# Reshaping a nanobody's interface with a STAS/SEC14 protein

The target is a STAS/SEC14 domain-containing protein from Deferribacter.

Target sequence: MDRLQVISHKGKTIIYLDFSKATPMEFYQLIEEGKKVISSLQKGSVYTLVNVTDLMGGKEQQLALKDFAEHNKPFVKVGAVVGVTGWRKAVYSLILRLTGRKNLKLCNTLEEAKDWLATQ

Starting nanobody, numbered sequentially along the chain: EVQLVESGGGLVQPGGSLRLSCAASGRTFRIKSLGWFRQAPGKGRELVASIFANGDLTYYPDSVEGRFTISRDNAKRMVYLQMNSLRAEDTAVYYCAASKTYAIKDNVDYWGQGTQVTVSS

The predicted pose of the binder on its target:
Amino acid sequence: MDRLQVISHKGKTIIYLDFSKATPMEFYQLIEEGKKVISSLQKGSVYTLVNVTDLMGGKEQQLALKDFAEHNKPFVKVGAVVGVTGWRKAVYSLILRLTGRKNLKLCNTLEEAKDWLATQ
Amino acid sequence: EVQLVESGGGLVQPGGSLRLSCAASGRTFRIKSLGWFRQAPGKGRELVASIFANGDLTYYPDSVEGRFTISRDNAKRMVYLQMNSLRAEDTAVYYCAASKTYAIKDNVDYWGQGTQVTVSS
Repeated sequence: MDRLQVISHKGKTIIYLDFSKATPMEFYQLIEEGKKVISSLQKGSVYTLVNVTDLMGGKEQQLALKDFAEHNKPFVKVGAVVGVTGWRKAVYSLILRLTGRKNLKLCNTLEEAKDWLATQ
Repeated sequence: EVQLVESGGGLVQPGGSLRLSCAASGRTFRIKSLGWFRQAPGKGRELVASIFANGDLTYYPDSVEGRFTISRDNAKRMVYLQMNSLRAEDTAVYYCAASKTYAIKDNVDYWGQGTQVTVSS
């Protein structure tokens, strides 16, 4: 099961990171794999799609997501996030504020996210 | 099980151009990234260009960005490095490389034998 995938959508190459329903072990493994892949690419060139649907986690996982967003900031041109619902929107917004990320968009579905990324 | 064979190296004057080729053979279906490394005398190998095997995502360090261009032809199983505006410091043995991961800078699974590029007036 590959939680990191490289997909092509309407001519755009997108790094897909699937955190959906991840166990803690799967979560940290994907964080480490994602860091290695994203930092191997040209700064300012990366299109990401992050899926956090039904991701369970406490403060430790939230801090790891903040660190991940910080790490990726110089490499990502634009990114889309799906699966941020309800009270998690406040956590998402706080992470954006603390990391200074301005290049992420919340989308409702994976297809919406892929289509939006392809226009960017 | 993957073999990489480079060609196209040679002697060139500063400001000149060369195009390197790398022919891949064997079981290439698991290769996720390809690249060119170089090694100057007395130094370690350094990545100078990489490309994903699927899609057009690339990387170049500052020392060659704007001068070097990596490309691939998956149907012919070829990888190319176009080197323009060559400088004396580009003198090195150039190696084609392939990885089973997308992070070739950190993980090379297959190396070619290398081809010499010499930039000299």

All structures and changes in binding described here are computational predictions, and none has been checked by measurement.

## CDR2 and the hydrophobic patch

Provided the binder carries S33T, L57P and D106G, its hold on the target is predicted to loosen. L57, in the CDR2 loop, rests against target T13, I15 and L41, whereas P57 reaches only T13. Binder positions 33 in CDR1 and 106 in CDR3 make no lasting contact before or after. Losing hydrophobic contact with nothing in exchange may explain the result, as may proline's rigid backbone, but no replacement is tested alone. The starting design remains the parent sequence, the best design so far and the basis of the next variant.

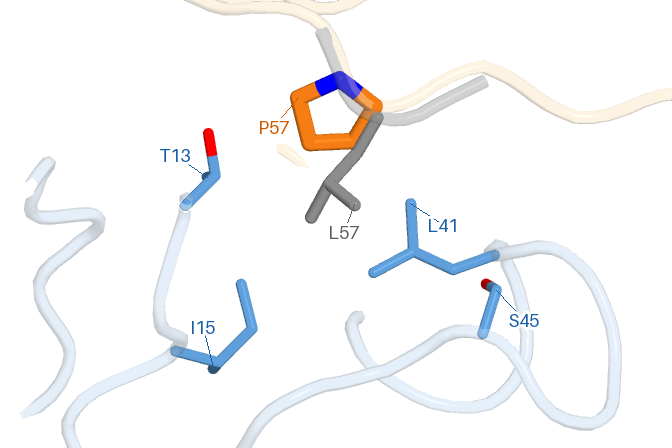
L57P near target T13, I15 and L41, with the old side chain gray, the new one orange and target residues blue. Throughout, dashed lines are the polar contacts of just the one model drawn; the description keeps to bonds found in a majority of the models.

It seems from the prediction that the S50K variant binds far less strongly than the parent sequence. S50 in CDR2 only grazes target S40, and with lysine there the binder cannot be placed reliably on the target. A long, charged side chain may not fit the space that serine occupies, so S50 stays.

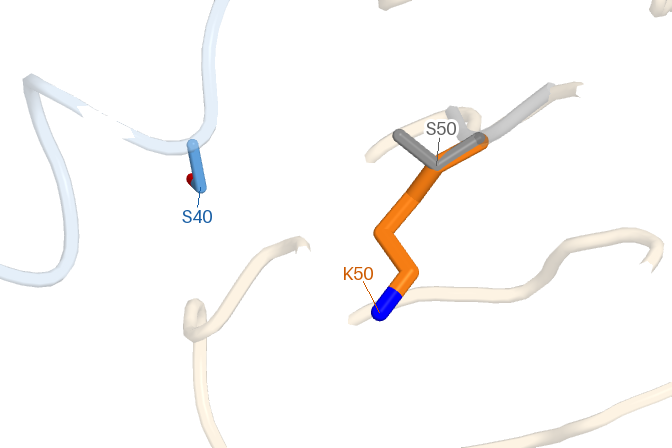
S50K beside target S40, with the variant laid onto the parent's pose.

The modelled interaction between the target and the S50R, F52Y, G55S, Y102Q variant suffers badly. In the parent, F52 lies against target V6, I15 and L41, and G55 skims target T13. Y102 in CDR3 covers target L4, V6 and V37, while its backbone hydrogen bonds to target S40. The variant has no dependable bound structure. It brings more polar groups to a largely hydrophobic surface and again puts a long cation at position 50, either of which could be costly.

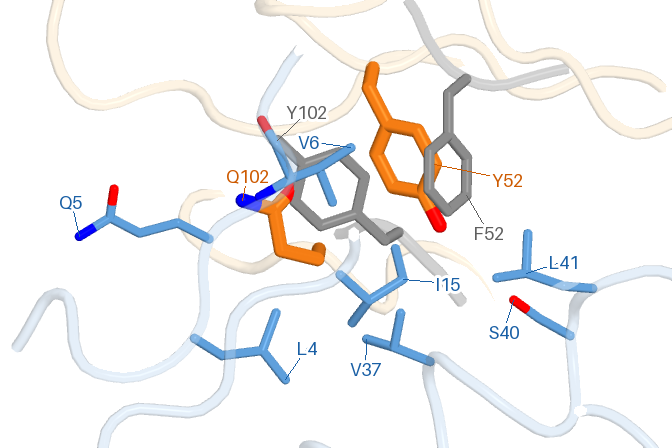
Y102Q and F52Y with target L4, V6, I15, V37 and L41.

It seems that F52I, D56E and L57I, when placed in the parent sequence, are unfavorable to predicted binding. Both new isoleucines keep their predecessors' other contacts but lose target I15, and E56 only brushes target T13, as D56 does. Binder A103 gains contact with target V37, while Y102 loses its backbone bond to target S40. Hydrophobicity alone appears insufficient: isoleucine branches close to the backbone and fills space differently from leucine or phenylalanine.

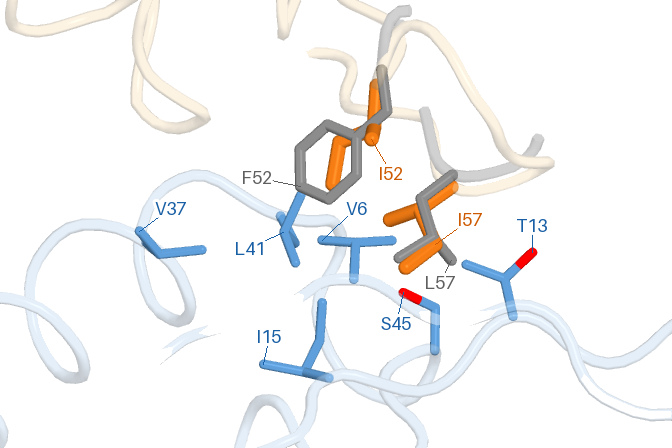
L57I and F52I with target V6, T13, I15 and L41.

With F52L, G55P, L57W and Y59H present, the binder's hold is expected to loosen sharply. The parent's Y59 lies along target S40, L41 and Q42, where a helix gives way to a loop, so these replacements alter most of the CDR2 contact surface. No reliable complex emerges. Proline could distort the turn at position 55 and tryptophan could crowd position 57, but their effects cannot be separated from the rest.

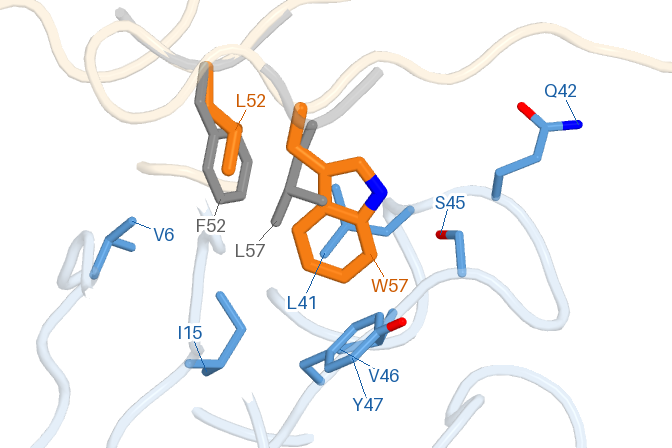
L57W and F52L laid onto the parent's pose, near target V6, I15, L41 and Q42.

The S50K, G55L, L57M, Y59F variant seems, by computation, to bind far more weakly than the parent sequence. Its position on the target is uncertain. Methionine and phenylalanine are conservative choices for the binder side chains around target L41, but S50K is already damaging alone and could account for the whole loss. This variant therefore says little about its other replacements.

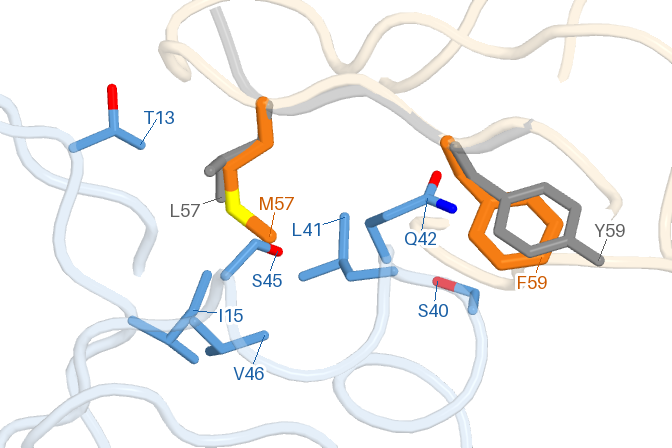
L57M and Y59F superposed on the parent's pose, near target T13, I15, S40, L41 and Q42.

## CDR3 position 102 and the surface around target V6

The predicted interaction between the target and the Y102A variant suffers greatly. The tyrosine ring spans target L4 and V6 on a strand and V37 on a helix. Alanine leaves only a methyl group, and no convincing bound arrangement is found. Since alanine retains the backbone groups needed to bond with target S40, the missing ring is the likely cause.

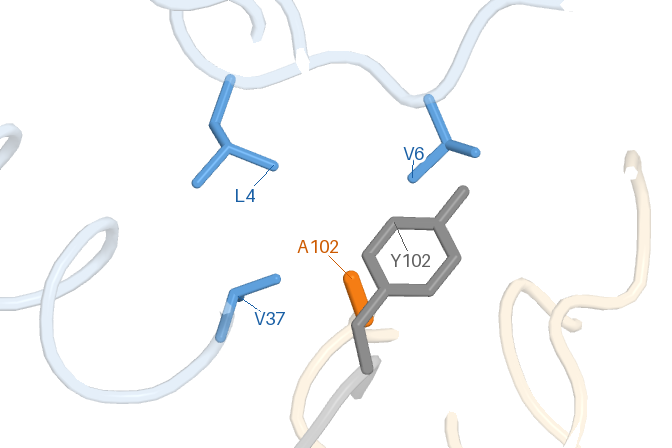
Y102A with target L4, V6 and V37.

It seems that Y102E, placed in the parent sequence, is highly unfavorable to computed binding. Glutamate reaches farther than alanine, yet this variant also lacks a trustworthy placement. Target L4, V6 and V37 have no polar side-chain groups to compensate a carboxylate for leaving water, which probably makes charge a poor match.

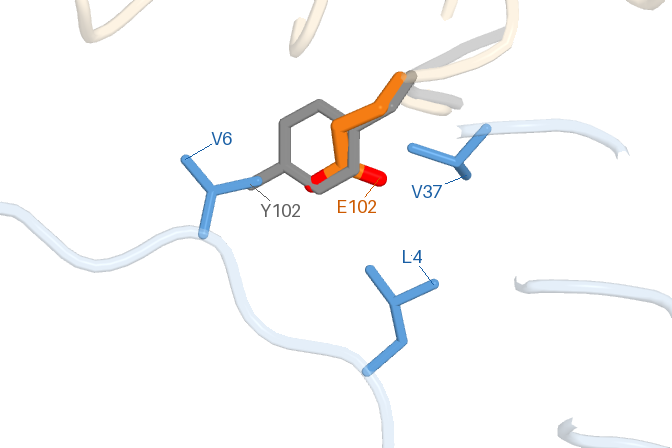
Y102E beside target L4, V6 and V37.

Provided F52G, D56P, Y59R and Y102W are present, the modelled hold on the target weakens greatly. Tryptophan keeps a ring at position 102, but glycine removes the side chain that meets target V6, I15 and L41, arginine adds charge beside that patch, and proline constrains CDR2. With so much changed and no reliable structure, whether tryptophan alone would fit remains open.

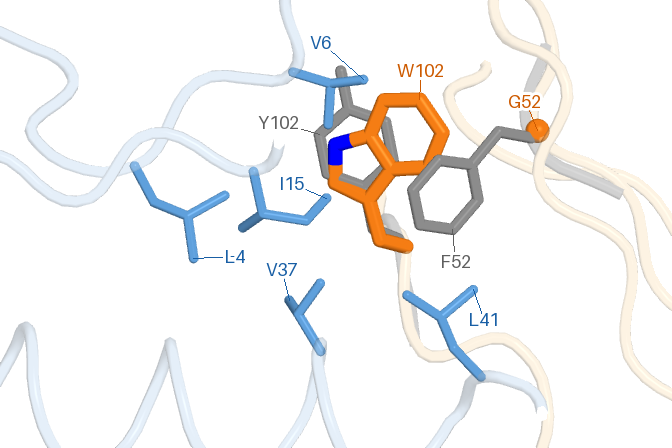
Y102W and F52G laid onto the parent's pose, with target L4, V6, I15, V37 and L41.

It seems that the Y102I variant binds much less strongly than the parent sequence in the prediction. Isoleucine is chemically suited to target L4, V6 and V37, yet it yields no well-defined complex. Taken with alanine and glutamate, this suggests that the site needs the reach and broad, flat face of a ring. Y102 is retained.

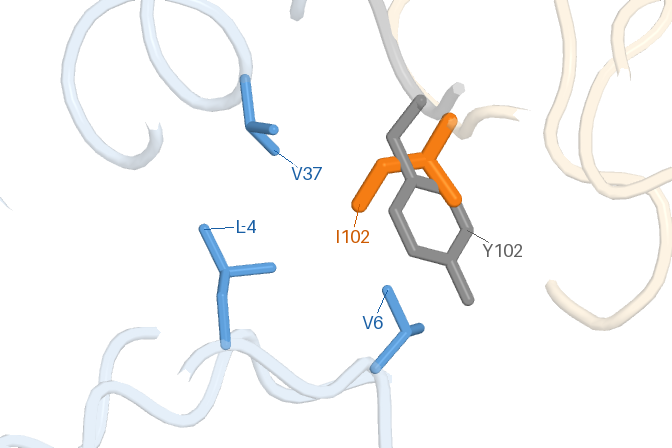
Y102I near target L4, V6 and V37.

## The CDR2 turn and the CDR3 backbone

The computed interaction between the target and the F52Y, N54Y, G55S, D56N variant suffers. Y52 keeps target V6 and L41 but loses I15, and Y54 gives up the contact N54 makes with target V6. S55 touches the target only lightly, and N56 has no lasting contact. Elsewhere, L57 loses target I15, and the backbone bonds from T58 to target Q42 and from Y102 to target S40 disappear. Binder K32 gains a salt bridge to target D2 and A103 meets target V37, apparently too little to offset a less well-seated CDR2.

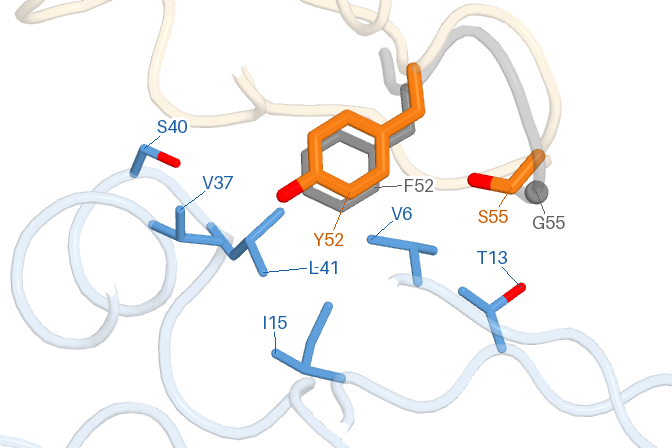
F52Y and G55S with target V6, T13, I15 and L41.

It seems that T101G, when placed in the parent sequence, is favorable to predicted binding. Neither threonine nor glycine at this CDR3 position makes steady contact, and neighboring Y102 even loses its backbone bond to target S40, so the contacts do not explain the gain. Glycine allows backbone angles that threonine disfavors and might let the loop settle with less strain. T101G is carried forward in the new parent sequence.

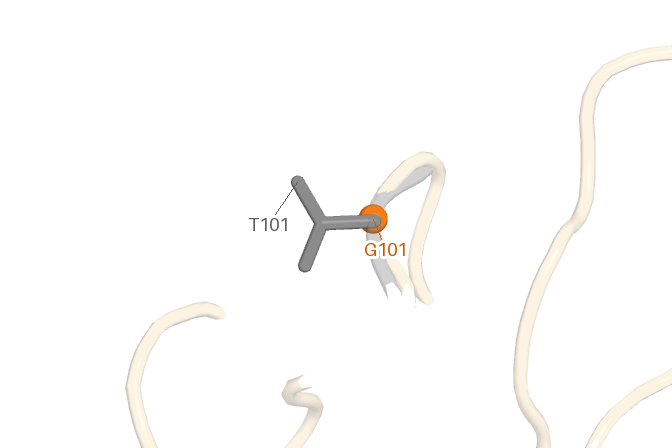
T101G, with no target residue close enough to be drawn.

## Binder positions 57 to 59 and the target's L41–Q42 loop

With F52L, L57I and Y59L added to this parent sequence, the binder's hold is predicted to loosen greatly. In the parent, all three side chains converge on target L41, and F52 also meets target V6, I15 and V37. The variant cannot be positioned with confidence. Although every replacement is hydrophobic, exchanging two rings for smaller, branched side chains may leave the patch poorly covered.

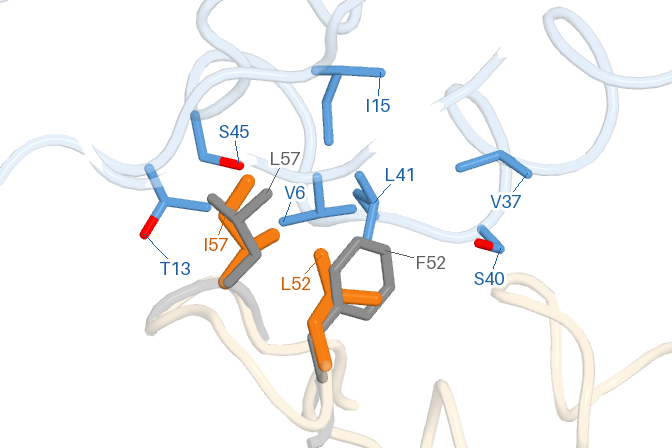
L57I and F52L with target V6, T13, I15, V37 and L41.

The G55T, L57V, T58W, Y59K variant seems in the model to bind far less strongly than the parent sequence. T55 settles against target T13, but V57 loses target I15 and L41. K59 still lies along target S40 and L41 and bonds to the backbone of S39 and S40. Binder positions 58, 59 and 60 all lose target Q42, while N54 loses its packing against target V6 and D56 its bond to target T13. New contacts from Y102 to target Q5 and the V6 backbone, and from A103 to target V37, apparently cannot repay the CDR2 losses.

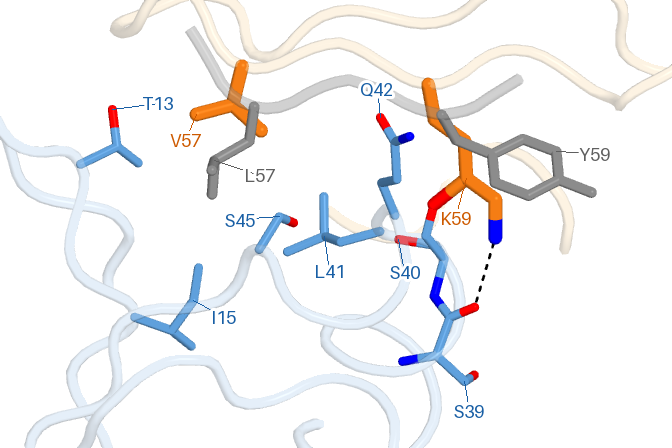
Y59K and L57V with target T13, I15, S39, S40, L41 and Q42.

The interaction between the target and the N54R, T58Y, Y59W variant is expected to suffer. The parent's N54 rests on target V6 and hydrogen bonds to its backbone, whereas R54 hardly reaches it. Y58 preserves the bond to target Q42, which joins two backbones and needs no particular side-chain group. W59 keeps target S40 and L41 but loses Q42. The larger side chains at 54 and 59 thus make poorer contact, and either could explain the decline.

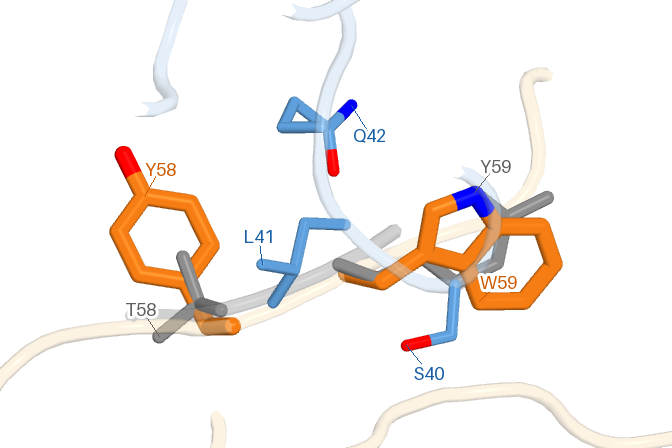
Y59W and T58Y with target S40, L41 and Q42.

It seems that N54V, T58S and Y59E, placed in the parent sequence, are unfavorable to modelled binding. V54 touches target V6, I7 and S8 but loses the hydrogen bond made by asparagine. E59 stays against target S40 and L41 and bonds to the Q42 backbone, and Y102 gains contacts with target Q5 and the V6 backbone. However, binder positions 58, 60 and 65 all lose their bonds to target Q42, and L57 leaves target I15. Disrupting that network probably outweighs the gains, and the parent sequence still carries only T101G.

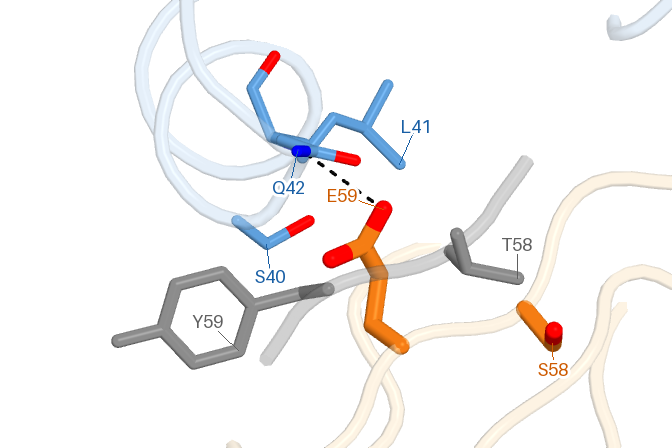
Y59E and T58S beside target S40, L41 and Q42.

## The edges of the site, at target T13 and K36

Provided G55A, L57G, D106Y and N107D are present, the binder's hold is predicted to tighten. G57 gives up leucine's hydrophobic contacts, but A55 and F52 now rest against target T13. N54 no longer packs against target V6, and D56 loses its bond to target T13.

In CDR3, D106 only grazes target K36, whereas Y106 lies against it and hydrogen bonds to target S39. Tyrosine suits this surface because its ring can cover lysine's hydrocarbon stem while its hydroxyl finds a polar partner. D107 brings a negative charge near target K36, and A103 gains target V37. Broader contact with the helix plausibly compensates for the CDR2 losses, though no single replacement can be credited. All four enter the parent sequence.

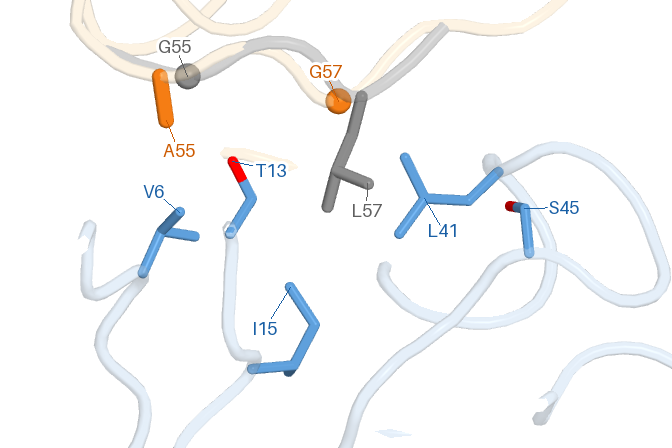
L57G and G55A with target V6, T13, I15 and L41.

It seems from the prediction that the F29S, K100R, I104V variant binds more strongly than this parent sequence. Position 29 in CDR1 and positions 100 and 104 in CDR3 make no persistent contact before or after. Binder D107, however, now forms a salt bridge with target K36. The replacements may shift CDR3 enough to pair those charges, but which of them matters is unknown. All three are kept.

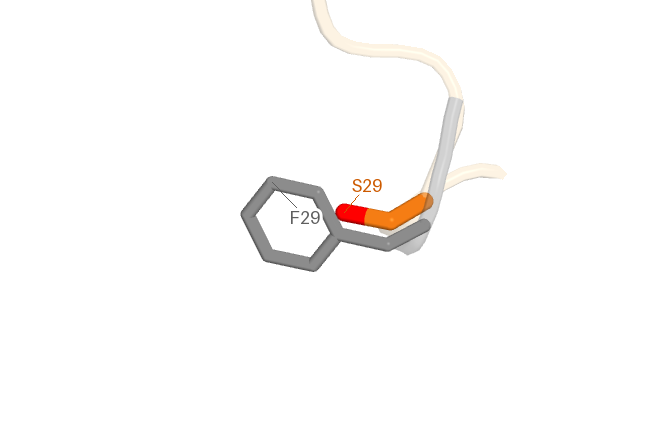
F29S, with no target residue near enough to be shown.

## The whole interface

The best design combines F29S, G55A, L57G, K100R, T101G, I104V, D106Y and N107D. It is predicted to bind far better than the starting nanobody, and its interface is modelled with confidence.

Final sequence: EVQLVESGGGLVQPGGSLRLSCAASGRTSRIKSLGWFRQAPGKGRELVASIFANADGTYYPDSVEGRFTISRDNAKRMVYLQMNSLRAEDTAVYYCAASRGYAVKYDVDYWGQGTQVTVSS

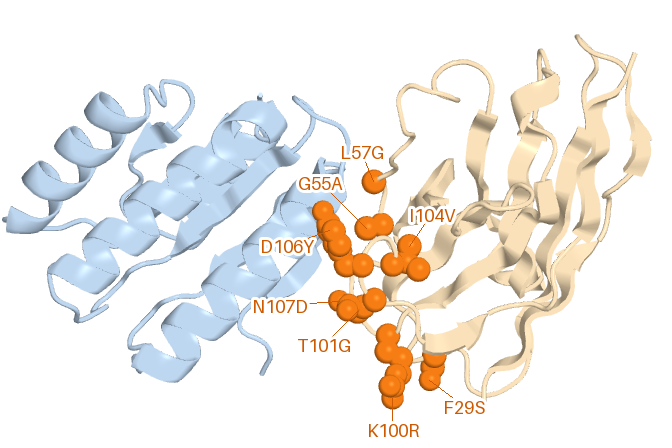
The final complex, with the target pale blue, the binder pale orange and side chains that differ from the start as orange spheres.

The predictions favor aromatic side chains over the target's hydrophobic patch. Binder Y102 covers target L4, Q5, V6 and V37, F52 covers target V6, T13, I15 and L41, and Y59 lies along target S40, L41 and Q42. The evidence is firmest for Y102, since positions 52 and 59 change only in combination with others.

Around this center, the favored design offers matching polar partners. Its K32 pairs with target D2, and the backbones of D56 and Y60 bond to target T13 and Q42, respectively. Along the target helix, binder A103 and K105 add packing, Y106 meets target K36, S39 and S40, and acidic D107 pairs with target K36. Glycine is preferred to threonine at binder position 101, and small residues at 55 and 57 are accommodated alongside Y106 and D107.

The predictions argue against a long, positive side chain at binder position 50, against small, acidic or branched aliphatic replacements for Y102, and against combinations that strip the rings from 52 and 59 or pull CDR2 away from target Q42. They favor keeping the aromatic center intact while extending CDR3's contact along the target helix.